The starting design was an antibody Fv against a bacterial UPF0033 domain-containing protein. All structures and binding outcomes here were predicted by computation, not measured.

Target sequence: MMSGAPEQTVESLDLKGEVCPYTFVKTKLALEELQSGQVLRVIVDNPGSAANVPRSLHSEGHVVVDVTQLNDTDWAITVKKA

Starting design: VH: QVQLQESGPGLVKPSETLSLTCTVSGFSVSSYSVHWVRQAPGKGLEWLGVIFPLGMTYYNTPFTSRLTISVDTSKNQFSLKLSSVTAADTAVYYCARANDMAFDHWGQGTLVTVSS VL: EIVLTQSPDFQSVTPKEKVTITCRASQSIDNNLHWYQQKPDQSPKLLIKHASELQSGIPSRFSGSGSGTDFTLTINSLEAEDAATYYCQQINSFPWTFGQGTKLEIK

Residues are numbered sequentially along each chain, not by an antibody scheme. The design sat across a valine-rich target strand. Heavy-chain F52 covered target V64 through V67, flanked by heavy-chain P53 on V67, heavy-chain M101 on V65 and light-chain F94 on V63. Heavy-chain L54, M56 and Y58 met the adjoining helical surface. Heavy-chain S31 hydrogen-bonded to target Q69, and light-chain N92 to target K80.

## Trial 1: heavy-chain 55

The first swap was G to F at heavy-chain position 55. Predicted affinity was lowered relative to the parent sequence, meaning the best design so far. The glycine had only grazed target R55, and the variant had no reliable pose. A bulky ring may have suited this part of CDR-H2 poorly.

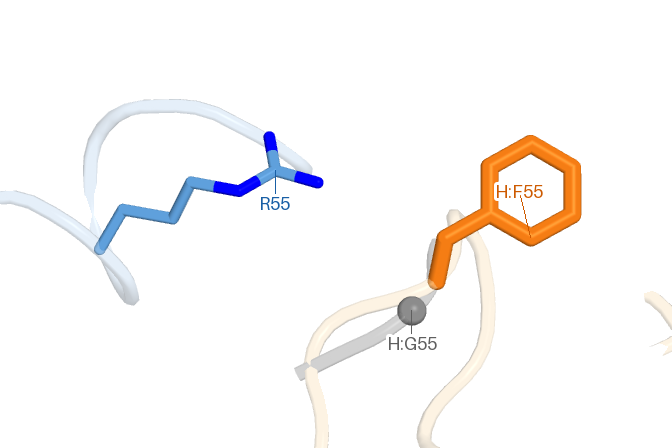
Heavy-chain G to F at position 55 near target R55, with the old side chain gray, the new one orange and the target blue. Dashes in these pictures mark polar contacts in a single prediction; the text counts only contacts that most of the models share.

## Trial 2: heavy-chain 30 and 31

When S to N was applied at both heavy-chain positions 30 and 31, predicted binding went down sharply. S30 had brushed target Q69 and W75, while S31 had lain against Q69 and hydrogen-bonded to it. Longer amides might have disturbed that fit, but no dependable pose emerged, and neither swap could be blamed alone.

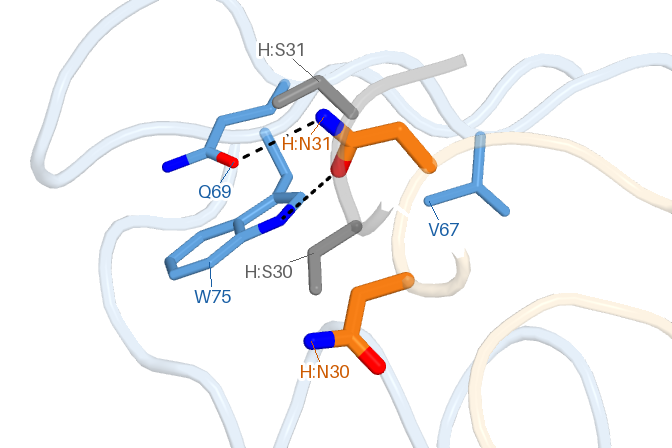
Heavy-chain S to N at positions 30 and 31, with target V67, Q69 and W75.

## Trial 3: heavy-chain 58 and light-chain 94

Y to R at heavy-chain position 58 and F to T at light-chain position 94 were computed together, with a strongly negative outcome for binding. The tyrosine had rested on target H58, hydrogen-bonding to it and to the V64 backbone, and the phenylalanine had covered V63. Losing both rings probably cost nonpolar packing, though the variant could not be placed with confidence.

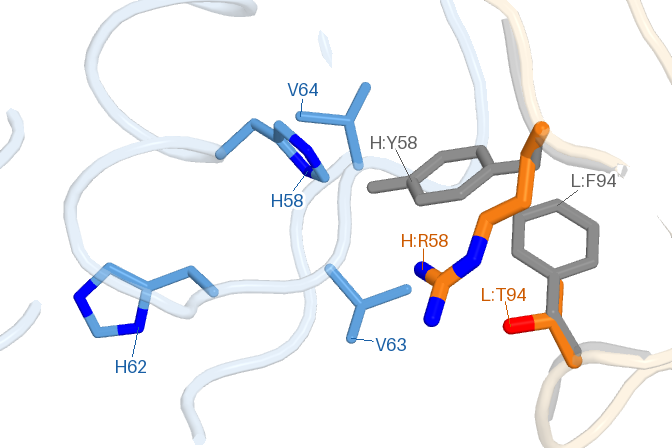
Heavy-chain Y to R at position 58 and light-chain F to T at position 94, laid onto the parent pose beside target H58, H62, V63 and V64.

## Trial 4: light-chain 32 and 94

N to F at light-chain position 32, with F to Y at light-chain position 94, seemed to help predicted binding greatly. N32 had scarcely reached target Q8, whereas F32 settled against V39. Y94 kept the ring contact with target V63 and added a hydrogen bond to the V64 backbone. Heavy-chain M56 also gained contact with target R55.

Either the new hydrophobic contact or the added hydroxyl could have helped, and their contributions were not separated. Both swaps entered the parent sequence.

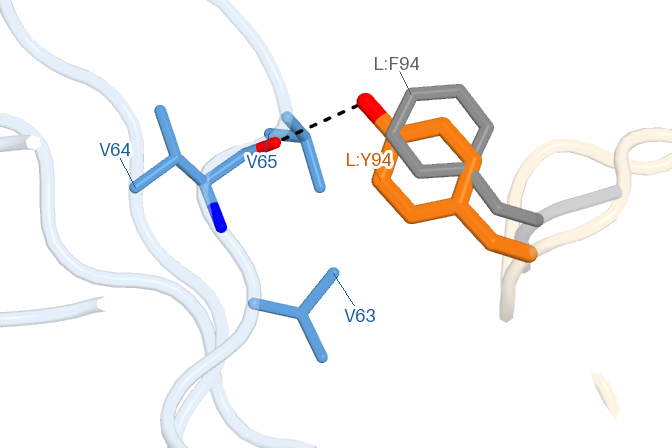
Light-chain F to Y at position 94, with target V63, V64 and V65.

## Trial 5: heavy-chain 31

Next came S to L at heavy-chain position 31, which lowered predicted affinity far below that of the parent sequence. The serine had made hydrogen bonds to target Q69, one between the two backbones. Leucine may have been too large for so close an approach, but there was no trustworthy pose to confirm it.

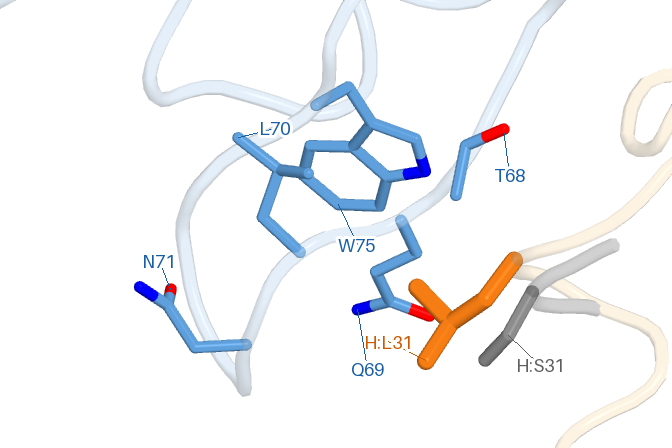
Heavy-chain S to L at position 31, laid onto the parent pose beside target T68, Q69, L70, N71 and W75.

## Trial 6: light-chain 96

With W to F at light-chain position 96, modelled binding went down. The tryptophan had leaned on target V65, while the smaller ring made no lasting contact, suggesting it lacked the reach. Heavy-chain L54 picked up target P47, but heavy-chain Y32 lost T68.

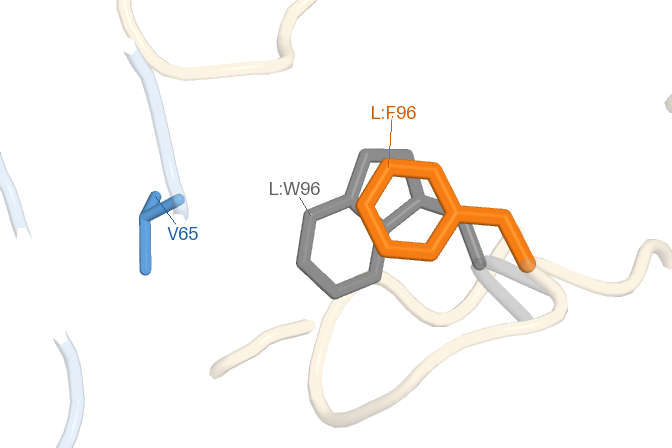
Light-chain W to F at position 96, with target V65.

## Trial 7: heavy-chain 52 and 54

F to S at heavy-chain position 52 and L to F at heavy-chain position 54 gave a strongly negative computed outcome. Serine kept none of the packing along target V64 through V67. F54 still met target A50 and A51 but lacked the leucine's backbone hydrogen bond to R55.

Light-chain N92 and Y94 each lost a hydrogen bond, and new heavy-chain contacts with target V63, D66 and T68 apparently did not compensate. Removing the central ring was a plausible cause, though it was not tested alone.

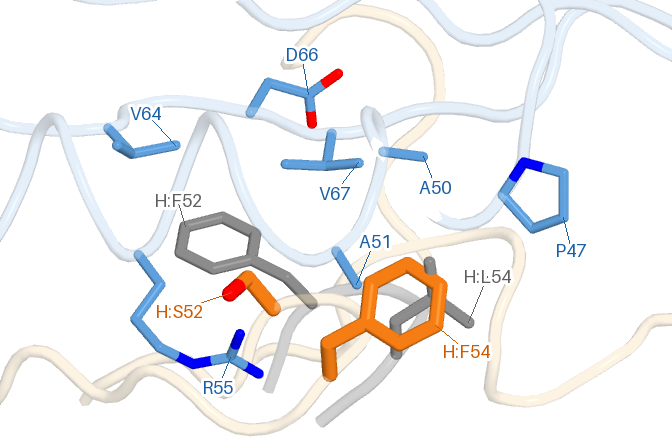
Heavy-chain F to S at position 52 and L to F at position 54, with target P47, A50, A51, R55, V64, D66 and V67.

## Trial 8: heavy-chain 52

This trial took F to W at heavy-chain position 52, and expected affinity was greatly lowered. Phenylalanine had lain along the target strand, whereas the tryptophan variant found no convincing pose. The site may have had too little room for a double ring.

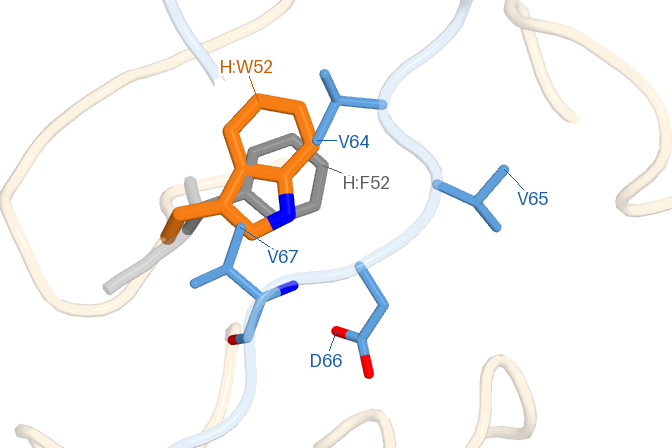
Heavy-chain F to W at position 52, with target V64 through V67.

## Trial 9: heavy-chain 53

When P to I was applied at heavy-chain position 53, predicted binding fell steeply. Proline had touched target V67, and isoleucine extended that contact to T68 and Q69, but heavy-chain S31 lost a hydrogen bond to Q69. The branched side chain may have crowded that region, or the loop may have needed proline's rigidity.

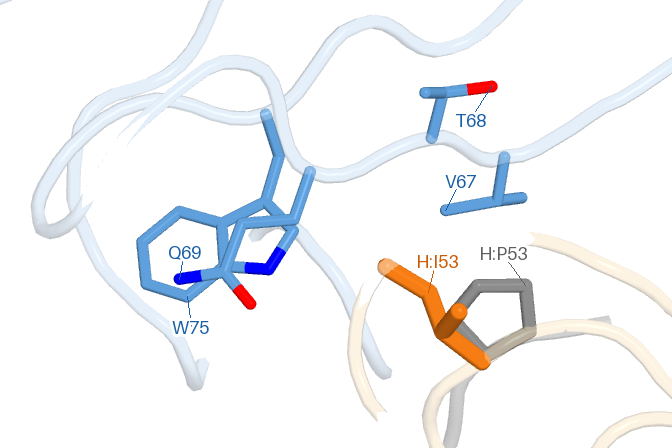
Heavy-chain P to I at position 53, with target V67, T68, Q69 and W75.

## Trial 10: heavy-chain 58

Computed against the parent sequence, Y to G at heavy-chain position 58 was strongly negative for binding. Tyrosine had supplied packing and hydrogen bonds at target H58 and V64. Glycine held no stable contact and presumably left that patch uncovered. Heavy-chain Y32 also came away from target T68.

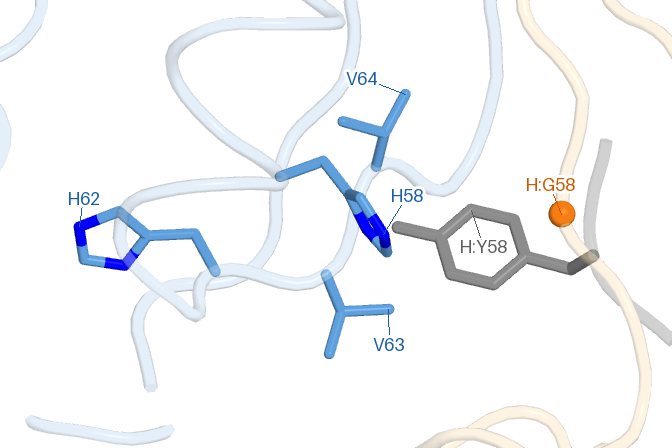
Heavy-chain Y to G at position 58, with target H58, H62, V63 and V64.

## Trial 11: heavy-chain 52

F to Y at heavy-chain position 52 seemed to hurt predicted binding badly. Only a hydroxyl was added to the ring covering target V64 through V67, yet the pose became uncertain. That group may have clashed or been buried without a partner.

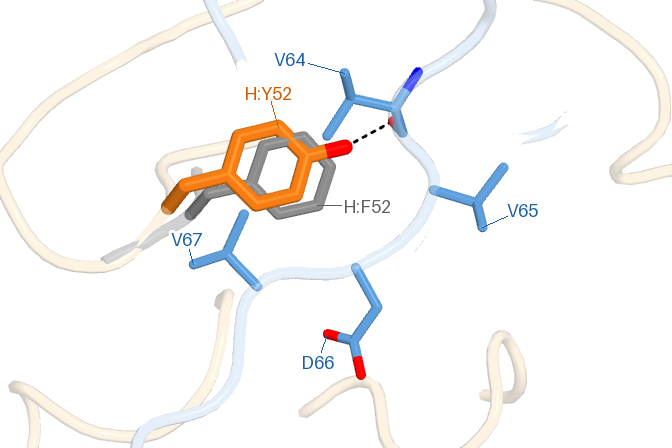
Heavy-chain F to Y at position 52, with target V64 through V67.

## Trial 12: heavy-chain 30

The next swap, S to L at heavy-chain position 30, lowered modelled affinity. Where serine had only skimmed target Q69 and W75, leucine packed against both and formed a backbone hydrogen bond with Q69. However, heavy-chain S31 traded its bonds to Q69 for one to target T68, and heavy-chain Y32 lost its T68 contact. The local gain appeared to come at the expense of the rest of CDR-H1.

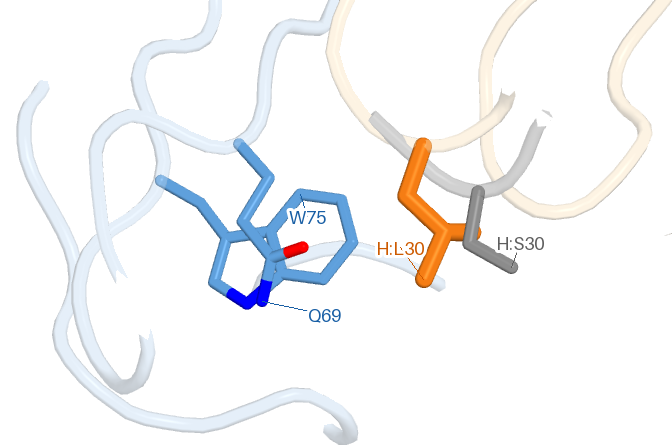
Heavy-chain S to L at position 30, with target Q69 and W75.

## Trial 13: heavy-chain 58

With Y to S at heavy-chain position 58, predicted binding dropped sharply. Serine retained a hydroxyl but none of the tyrosine's contacts with target H58 and V64, probably because it was too short.

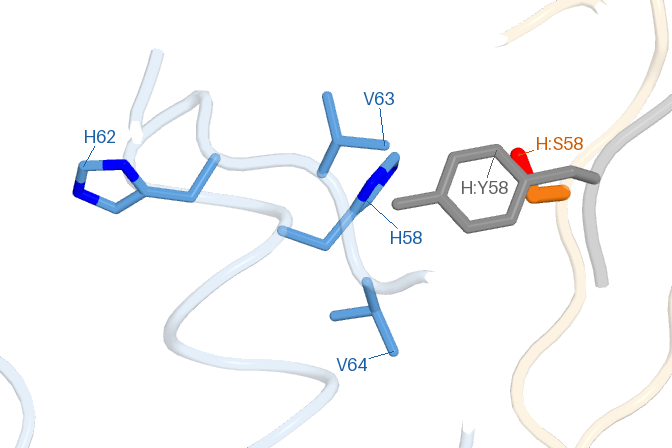
Heavy-chain Y to S at position 58, with target H58, H62, V63 and V64.

## Trial 14: heavy-chain 58

For Y to I at heavy-chain position 58, the computed outcome was positive for binding. Isoleucine stayed against target H58 while giving up the tyrosine's hydrogen bonds and V64 contact. Heavy-chain L54 gained target P47 and W75, and light-chain W96 gained V63, while heavy-chain F52 lost V65 and heavy-chain M56 lost V64.

Set beside glycine and serine, this suggested that nonpolar bulk mattered more here than hydrogen bonding. The swap was carried forward.

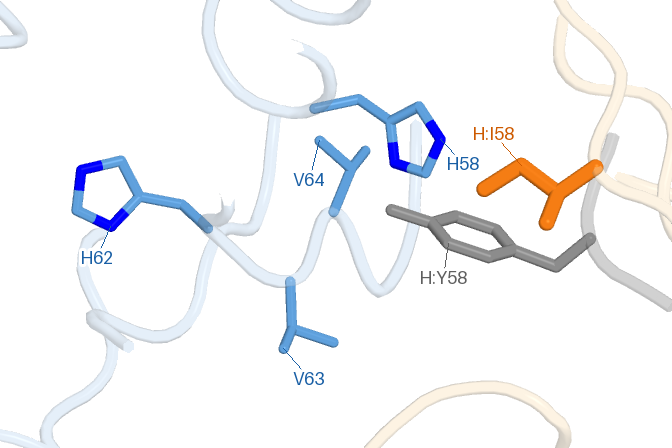
Heavy-chain Y to I at position 58, with target H58, H62, V63 and V64.

## Trial 15: heavy-chain 55

G to Q at heavy-chain position 55 seemed to help predicted binding, and it was kept. Glutamine, like glycine, hardly met target R55, so its own contacts did not explain the gain. Heavy-chain F52 recovered target V65 and light-chain H50 reached Q8, hinting at an indirect effect. A flexible polar side chain may have fitted where phenylalanine had not.

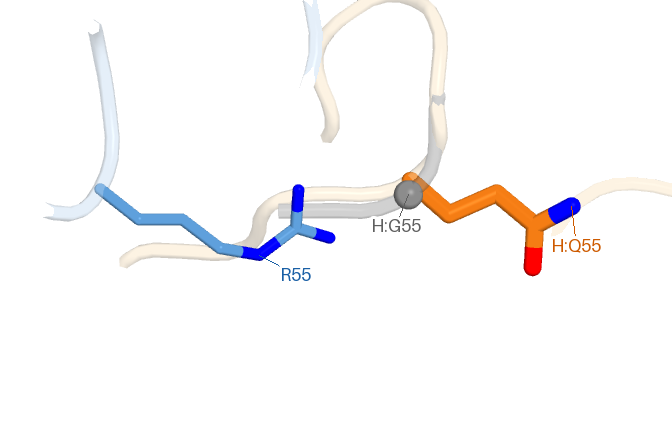
Heavy-chain G to Q at position 55, with target R55.

## The final design and what the predictions favor

The best design overall was: VH: QVQLQESGPGLVKPSETLSLTCTVSGFSVSSYSVHWVRQAPGKGLEWLGVIFPLQMTIYNTPFTSRLTISVDTSKNQFSLKLSSVTAADTAVYYCARANDMAFDHWGQGTLVTVSS VL: EIVLTQSPDFQSVTPKEKVTITCRASQSIDNFLHWYQQKPDQSPKLLIKHASELQSGIPSRFSGSGSGTDFTLTINSLEAEDAATYYCQQINSYPWTFGQGTKLEIK

It ranked far above the start in predicted binding and had a confidently modelled interface. It carried light-chain N to F at position 32 and F to Y at position 94, plus heavy-chain G to Q at position 55 and Y to I at position 58.

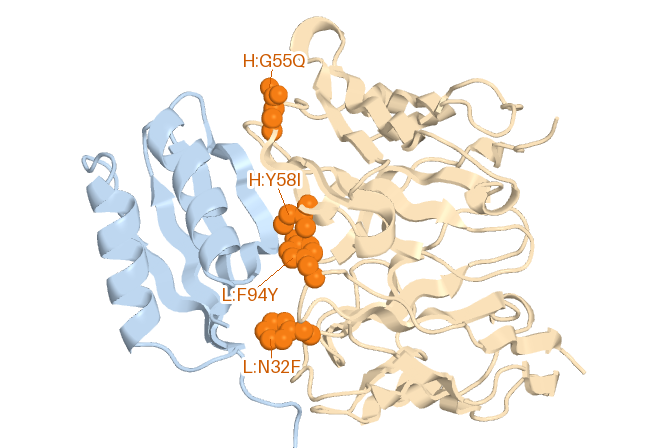
The final complex, with the target pale blue, the binder pale orange and the side chains that differ from the start as orange spheres.

The predictions favored closely fitted nonpolar cover over the target's valines. That meant heavy-chain F52 along V64 through V67, heavy-chain P53 on V67, light-chain Y94 and W96 on V63, and light-chain F32 with heavy-chain M101 on V39. Against the helical surface they favored hydrophobic heavy-chain L54, M56 and I58, with glutamine alongside at position 55.

Hydrogen bonds completed the modelled interface. Heavy-chain S31 and S33 bonded to target Q69 and D66, and light-chain N31, N92 and Y94 to target Q8, K80 and the V64 backbone, respectively.

In the heavy chain, the predictions argued against enlarging S30 or S31, replacing F52 even with another aromatic, or putting isoleucine at 53, phenylalanine at 55 or a tiny residue at 58. In the light chain, they argued against shrinking W96. Extra contact was also disfavored where it came with a weaker hold of heavy-chain S31 on target Q69.